# Mutating a nanobody against an IS30-like helix-turn-helix protein

A tyrosine stands on a helix of the target, a transposase IS30-like HTH domain-containing protein, in a site it shares with positively charged arginine and lysine side chains. The binder is a 123-residue nanobody. All structures and binding effects here come from computation, and none is an experimental finding.

Target sequence: MSGYRYLTLADRQTLEALYLEGDRVQDIADQIGVHVATVYKELKRGETGGLDRNMRREYSATLAQRRLAENFKRRGRKTDEADRSDLAEAVKV

Starting nanobody: EVQLVESGGGLVKPGGSLRLSCAASGRDIDDFHMAWFRQAPGKEREFVSAIEMDDSTEYADSVKGRFTISRDNAKNSLYLQMNSLRAEDTAVYYCAADDYYRDISNPANAEYWGQGTLVTVSS

Modelled complex:
Amino acid sequence: MSGYRYLTLADRQTLEALYLEGDRVQDIADQIGVHVATVYKELKRGETGGLDRNMRREYSATLAQRRLAENFKRRGRKTDEADRSDLAEAVKV
Amino acid sequence: EVQLVESGGGLVKPGGSLRLSCAASGRDIDDFHMAWFRQAPGKEREFVSAIEMDDSTEYADSVKGRFTISRDNAKNSLYLQMNSLRAEDTAVYYCAADDYYRDISNPANAEYWGQGTLVTVSS
Repeated sequence: MSGYRYLTLADRQTLEALYLEGDRVQDIADQIGVHVATVYKELKRGETGGLDRNMRREYSATLAQRRLAENFKRRGRKTDEADRSDLAEAVKV
Repeated sequence: EVQLVESGGGLVKPGGSLRLSCAASGRDIDDFHMAWFRQAPGKEREFVSAIEMDDSTEYADSVKGRFTISRDNAKNSLYLQMNSLRAEDTAVYYCAADDYYRDISNPANAEYWGQGTLVTVSS
């Protein structure tokens, strides 16, 4: 019973909410069910360039989703597969 | 229970080199944004260098080209290779870590600190 999964918009929204609540990145990874490295890569993908009210690097799920879609469109499927292979390293039950 | 322990400091002549080490325990260092800071006598603690979880690096202007930050996940250790040392590099050097994805170049954002290792550059 093994597989990999992609982060969905719902996963990104869950990440965004937990992150805004101030959760430690490892705890967010545990709750979503992905490796901590996946969460760090996702946070960087959706980084707005500003700070949120917890003085963390602000993350936007909408921006992350848009950037992923724009990279796919601009670079074709190879770029998407590289990004998805990072997500595919996540282990699920 | 994360602990950071610096080593490798000492006395060196100008133009010399030292390699600082920061051994982490309690958690894997690839879970952190890590940095080196330094504090000279009578001065505020200042940023030296940082390494992100994806191994991208940042350096203070005063050390660019002379210092190299790196890490070895197998040894759970952070390193600072310091070349072409100058008297103004004399300081206590600190290892710092953040696991909340903050800007580690601000010392207020470091969650964990080592006790420091003294580097003295003297002719």

Numbering runs sequentially along each chain, without an antibody scheme. That tyrosine is the target's Y40, initially contacted by all three binding loops, CDR1 to CDR3. Each variant is made from the reference, meaning the best design so far, and compared with it.

## 1. Y100M

Is the Y100M variant predicted to bind more tightly than the starting design?

Yes, it is, and it becomes the reference. In CDR3, methionine keeps the tyrosine's packing against the target's D23, R24 and R56, and the backbone hydrogen bond to R56. Elsewhere, binder H33 gains packing on target Y40, while binder D99 loses its packing on target R24. A flexible side chain may fit better between the arginines.

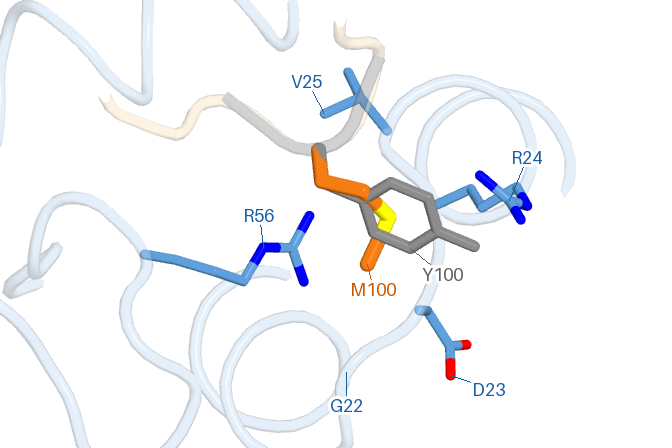
Y100M, with the old side chain gray, the new one orange, and target residues including D23, R24 and R56 blue. Only one of the repeated predictions is pictured each time, with dashes for its possible hydrogen bonds; some don't hold up in repeat predictions, and the text doesn't count them.

## 2. D99R

Would one expect D99R to weaken binding?

Yes, far weaker binding is predicted. D99 in CDR3 forms a salt bridge with target R24 and a backbone-to-backbone hydrogen bond with target V25. The variant has no reliable bound structure, plausibly because one arginine now faces another. The reference keeps D99.

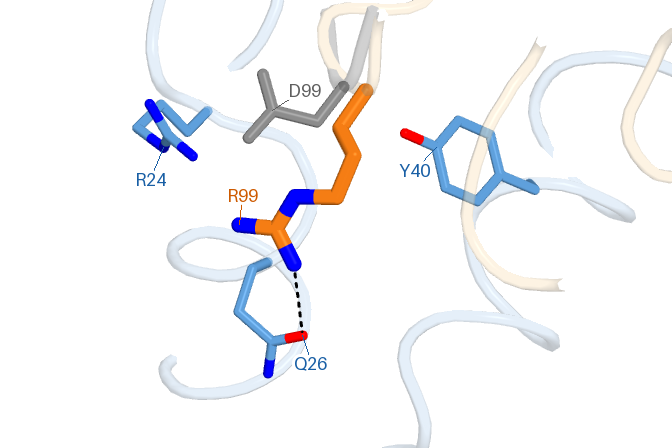
D99R beside the target's R24, Q26 and Y40.

## 3. R102I and E111Y

Is predicted binding better after R102I and E111Y, or not?

It is much worse, and both are dropped. In the reference's CDR3, R102 lies against target R56 and E111 pairs with the charge of target R24. The variant cannot be placed with confidence, and either loss could be responsible.

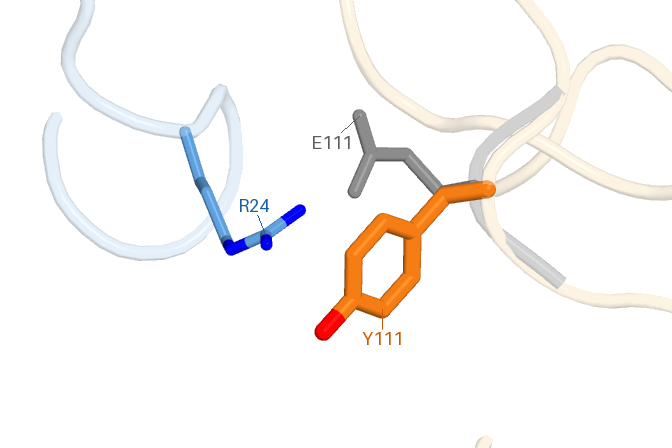
E111Y near target R24, overlaid on the earlier design's pose.

## 4. R27N, D31S and R102I

Does modelled binding get worse or better with R27N, D31S and R102I?

Far worse, the prediction says, so the reference stands. In its CDR1, R27 only grazes target Q26, while D31 rests on target V36 and makes a backbone hydrogen bond to Y40. No dependable pose emerges. R102I again replaces the residue lying against target R56, but its share of the outcome is not isolated.

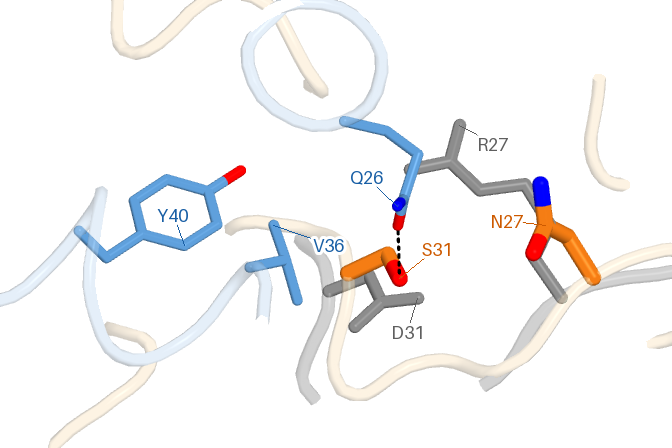
D31S and R27N with the target's Q26, V36 and Y40.

## 5. E52Q and E111M

Are E52Q and E111M likely to harm binding?

Yes, severe harm is predicted, and neither is kept. E52 in CDR2 forms a salt bridge with target R57, as E111 does with target R24. Both replacements are neutral, so reduced attraction to this positive surface may explain why the variant's placement is uncertain.

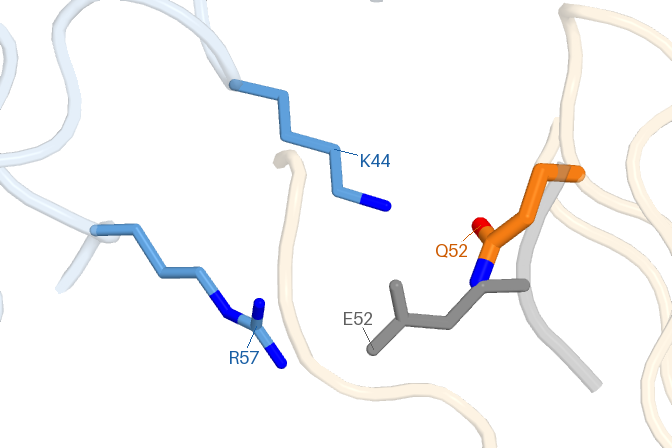
E52Q beside the target's K44 and R57.

## 6. M100D

Does the M100D variant bind more tightly than the reference in the model?

No, it is predicted to bind far less tightly, so M100 stays. Methionine lies along the target's D23, R24 and R56, whereas aspartate yields no convincing complex. Despite the nearby arginines, a short acid probably gives up too much packing and may be repelled by D23.

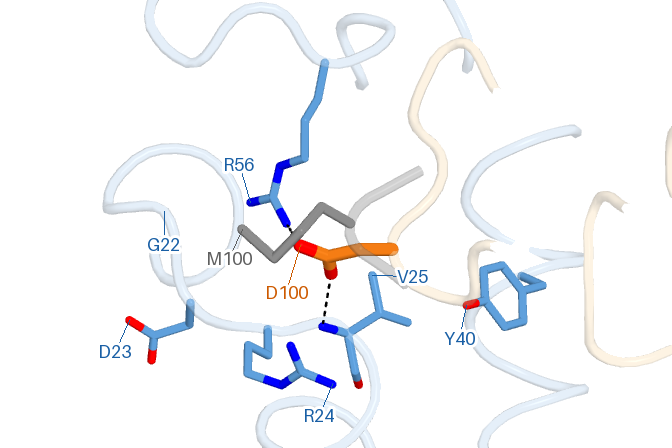
M100D among the target's D23, R24 and R56.

## 7. D54N, Y101D and D103R

Would one anticipate a drop in predicted binding from D54N, Y101D and D103R?

Yes, much weaker binding is predicted, with no trustworthy pose, and all are discarded. Binder Y101 in CDR3 nestles against the target's Y19, Y40, L43 and R57, hydrogen bonding to E47 and the R57 backbone. Aspartate would remove that ring and bring a like charge toward E47. However, binder D54 also gives up the charge that pairs with target K44, and binder D103, which skims target R57, turns positive.

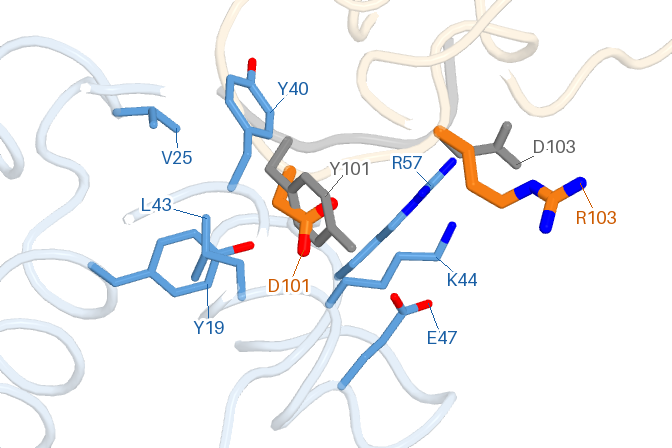
Y101D and D103R overlaid on the earlier pose, with target Y19, Y40, E47 and R57.

## 8. E52D and D99W

Is modelled binding better after E52D and D99W?

No, it is far worse, and the reference is unchanged. E52D shortens the acid that reaches target R57, and D99W puts a bulky neutral ring in place of target R24's salt-bridge partner. Either might account for the lack of a clear binding mode.

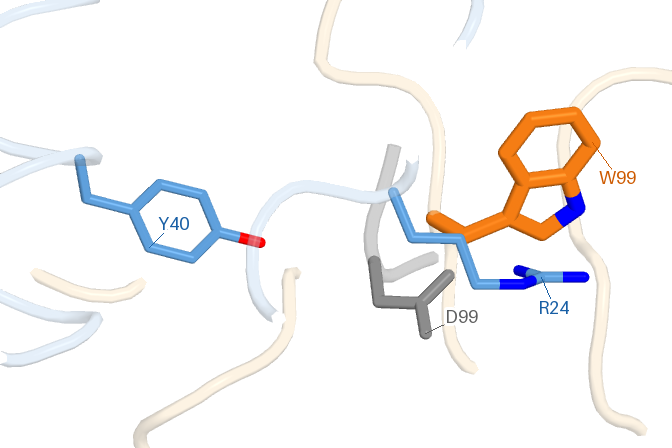
D99W on the earlier pose, near the target's R24 and Y40.

## 9. D55G and Y101W

Which way does binding move with D55G and Y101W?

It is predicted to improve, and this variant becomes the reference. Tryptophan retains the packing on target Y19, Y40, L43 and R57 and the backbone bond to R57. It loses the hydrogen bond to E47 but reaches K44. Binder position 55, in CDR2, has no lasting target contact before or after. The larger ring may help, or glycine may relax its loop; the two cannot be separated.

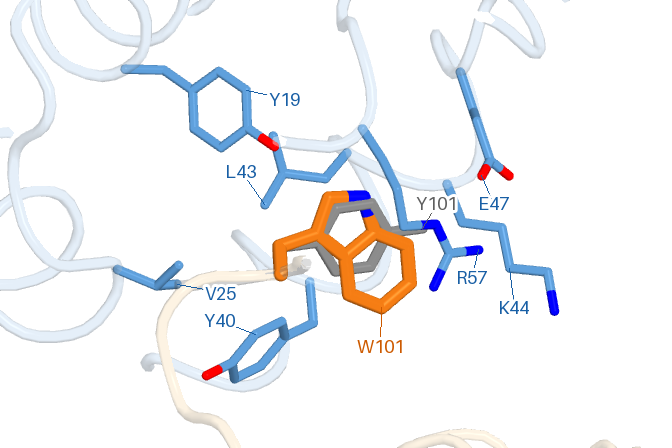
Y101W among the target's Y19, Y40, L43, K44, E47 and R57.

## 10. M100T

Is M100T likely to be harmful?

Yes, very harmful by prediction, and methionine is retained. In this reference it packs against the target's R24 and R56. With threonine, the binder finds no assured position, perhaps because a short, branched side chain cannot cover the arginines' long stems.

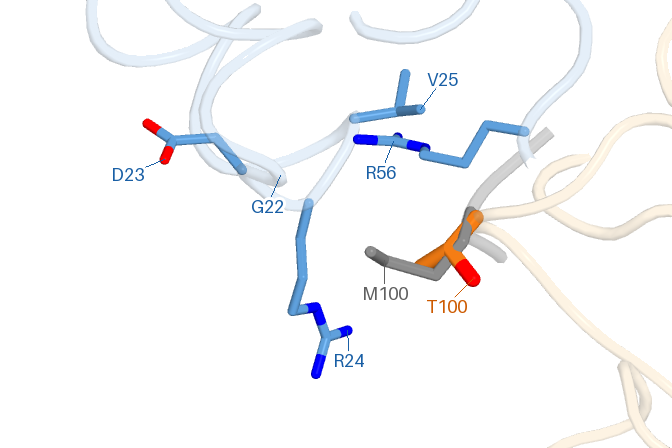
M100T on the earlier pose, beside target D23, R24 and R56.

## 11. I29L, S56D and W101Y

Is the variant with I29L, S56D and W101Y computed to bind more tightly than the reference?

Yes, it is, and all three carry forward. In CDR2, S56D turns a hydrogen bond with target K44 into a salt bridge. The restored Y101 loses packing on K44 but hydrogen bonds to target E47 and R57. Binder residue 29 makes no steady contact either way, while binder E1 gains a salt bridge to target R24. The added polar contacts are a plausible cause, and tryptophan is evidently dispensable.

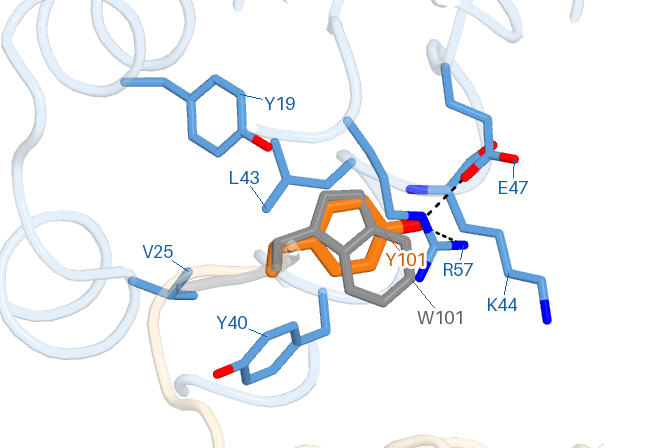
W101Y with the target's Y19, Y40, K44, E47 and R57.

## 12. H33N, M100F and Y101G

Should one expect poorer binding with H33N, M100F and Y101G?

Yes, far poorer binding is expected, and the variant is set aside without a credible pose. H33 in CDR1 only brushes target Y40 and R57. M100F puts a rigid ring where methionine meets target D23, R24 and R56. Y101G removes an extensively packed side chain, making it the likeliest cause, though an unproven one.

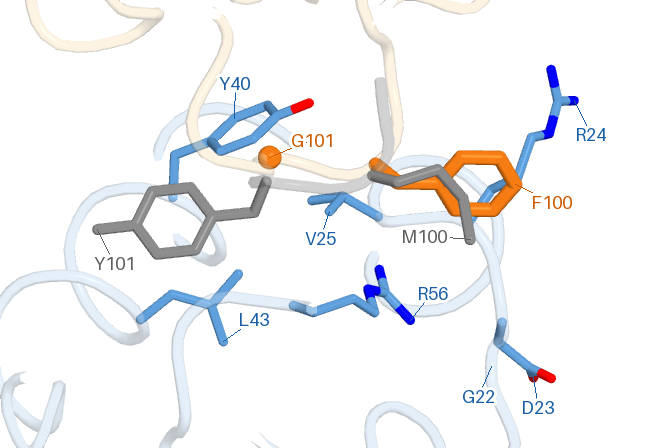
Y101G and M100F on the earlier pose, with target R24, Y40, L43 and R56.

## 13. M53I, M100F and Y101G

Does computed binding improve after M53I, M100F and Y101G, or not?

It falls steeply, and none is adopted. M53 in CDR2 leans on target Y40, where branched isoleucine may fit differently. The complex is again uncertain, which casts suspicion on the shared pair, M100F and Y101G, without distinguishing them.

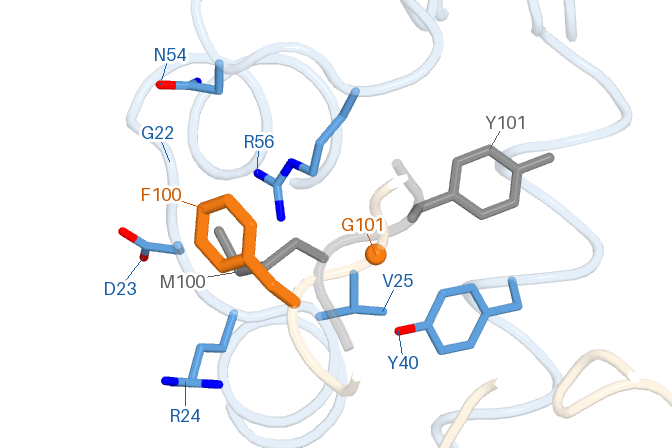
Y101G and M100F near the target's D23, R24, Y40 and R56.

## 14. H33N and E111Q

Does computed binding get worse or better with H33N and E111Q?

Far better, according to the prediction, making this the reference. N33 packs against target Y40, which histidine scarcely reaches, and binder D99 gains a hydrogen bond to target Q26. Binder E111 has no persistent contact by this stage, nor does its replacement. The smaller asparagine may let the loops settle closer, although E111Q could also contribute.

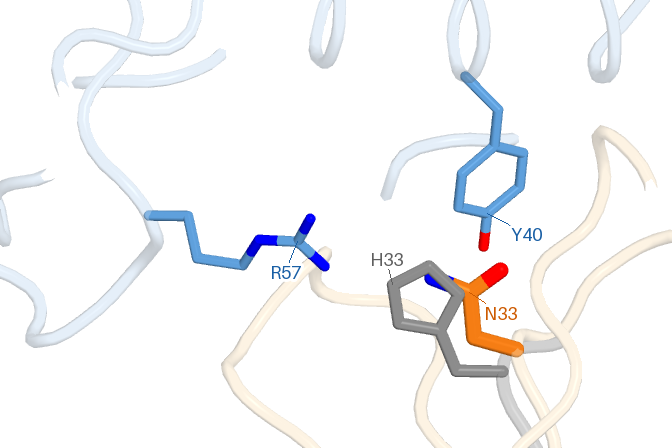
H33N beside the target's Y40 and R57.

## 15. Y101H

Is Y101H likely to hurt binding?

Yes, the predicted loss is large, so tyrosine stays. Histidine still packs against the target's Y19, Y40, L43, K44 and R57, but tyrosine's hydrogen bonds to Y19, K44, E47 and R57 disappear. So does the bond from binder D99 to target Q26. A smaller ring touching the same neighbours seems insufficient to hold the loop in place.

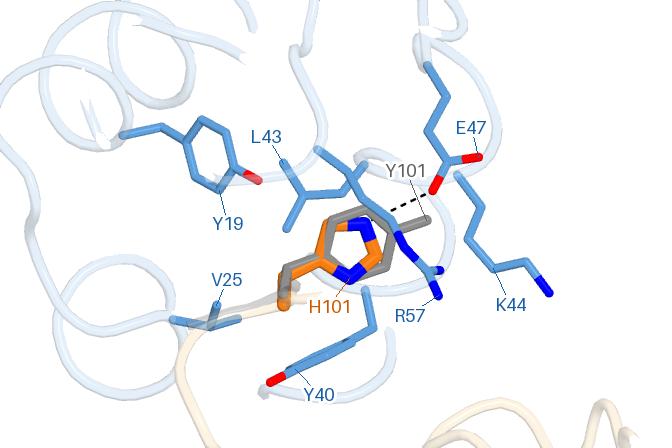
Y101H among target Y19, Y40, L43, K44, E47 and R57.

## 16. D31N and F32Y

Do D31N and F32Y give tighter modelled binding than the reference?

No, much looser, and neither is retained. In CDR1, residue 31 keeps its backbone hydrogen bond to target Y40 but shifts its packing from target Q26 to V36. Binder residue 32 hardly meets Y40 with either ring, and binder D99 loses its bond to Q26. These modest changes do not fully explain so large a drop.

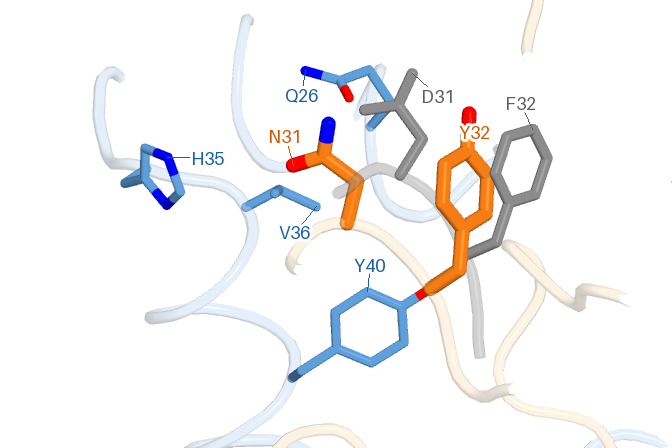
D31N and F32Y with the target's Q26, H35, V36 and Y40.

## 17. N33Y, R102E and Y112D

Would one anticipate lower computed affinity with N33Y, R102E and Y112D?

Yes, far weaker binding is predicted, and the reference holds. Its N33 sits against target Y40, its R102 lies on target R56, and its Y112 lightly touches target R24. The variant has no reliable placement. Crowding at position 33 or charge reversal at 102 could be responsible.

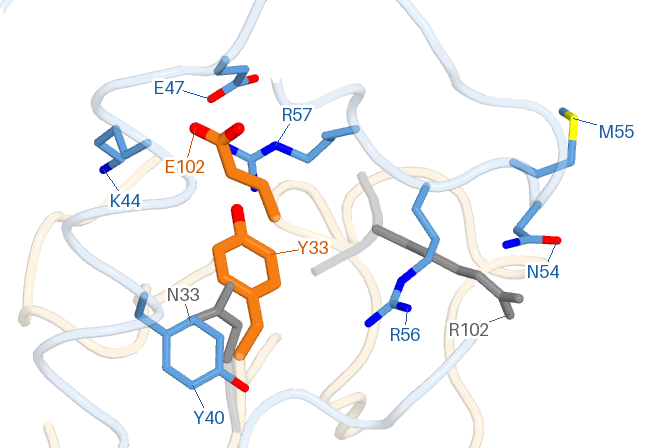
R102E and N33Y on the earlier pose, near target Y40, R56 and R57.

## 18. F32N

Is predicted binding better after F32N?

No, it is much worse, and F32 remains. This residue makes only glancing contact with target Y40, so the contacts do not explain why the pose becomes doubtful. Its ring may support CDR1 from within, a role that a small polar side chain would fill poorly.

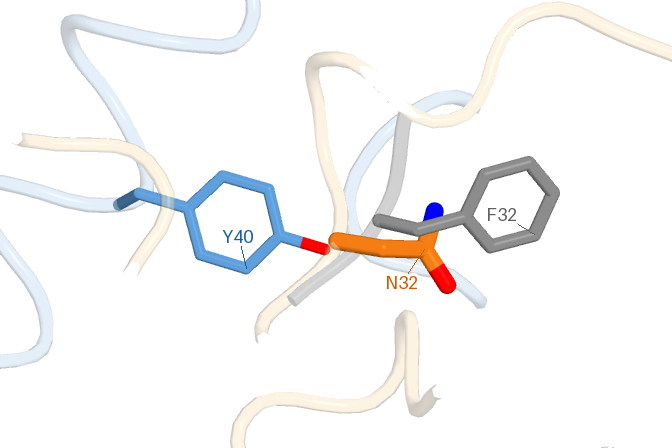
F32N beside the target's Y40.

## 19. Y101I and R102K

Do Y101I and R102K make predicted binding worse or better?

Far worse in the model, with no well-defined complex, so both are rejected. Isoleucine lacks the flat ring that fits among target Y19, Y40 and L43, and cannot hydrogen bond through its side chain to E47. Lysine preserves the charge beside target R56, so Y101I is the more probable cause.

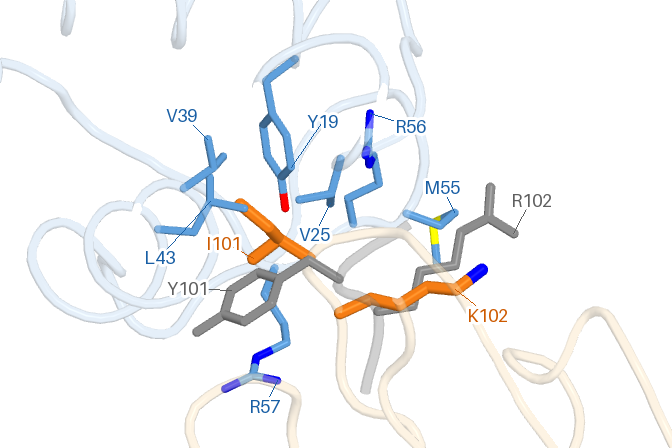
Y101I and R102K on the earlier pose, with target Y19, L43, R56 and R57.

## The resulting design

Which design comes out best overall?

Variant 14 does, with a confidently modelled interface and far better predicted binding than the start. It carries I29L, H33N, D55G, S56D, Y100M and E111Q.

Final sequence: EVQLVESGGGLVKPGGSLRLSCAASGRDLDDFNMAWFRQAPGKEREFVSAIEMDGDTEYADSVKGRFTISRDNAKNSLYLQMNSLRAEDTAVYYCAADDMYRDISNPANAQYWGQGTLVTVSS

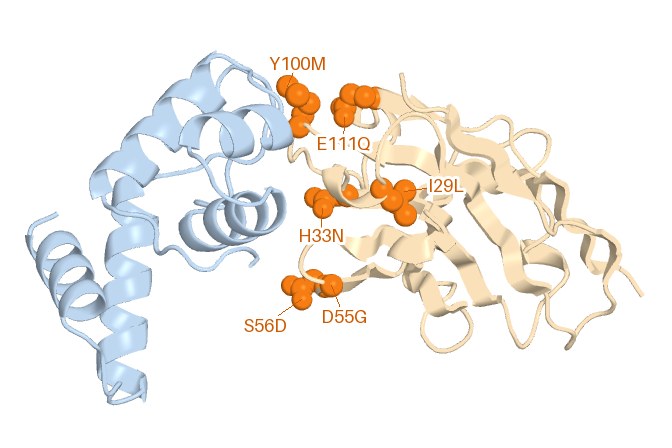
The final complex, with the target pale blue, the binder pale orange, and side chains that differ from the start as orange spheres.

## What does this target want from a binder?

The predictions favor a large aromatic residue at binder position 101, set among the target's Y19, Y40, L43 and R57. Tyrosine adds a hydrogen bond to E47, and tryptophan is also accommodated. At binder position 100, they favor flexible methionine along target R24 and R56.

They also favor acids facing the target's positive charges: binder D99 at R24, E52 at K44 and R57, and D54 and D56 at K44. Target Y40 is met by the binder's compact N33, its M53 and the backbone of D31, while binder R102 covers target R56. Apart from D99, these preferences rest on contacts and combined mutations.

The clearest things to avoid in the binder are arginine at 99, short polar residues at 100, histidine at 101 and asparagine in place of F32. Every variant with a nonaromatic residue at 101 is also predicted to bind far worse.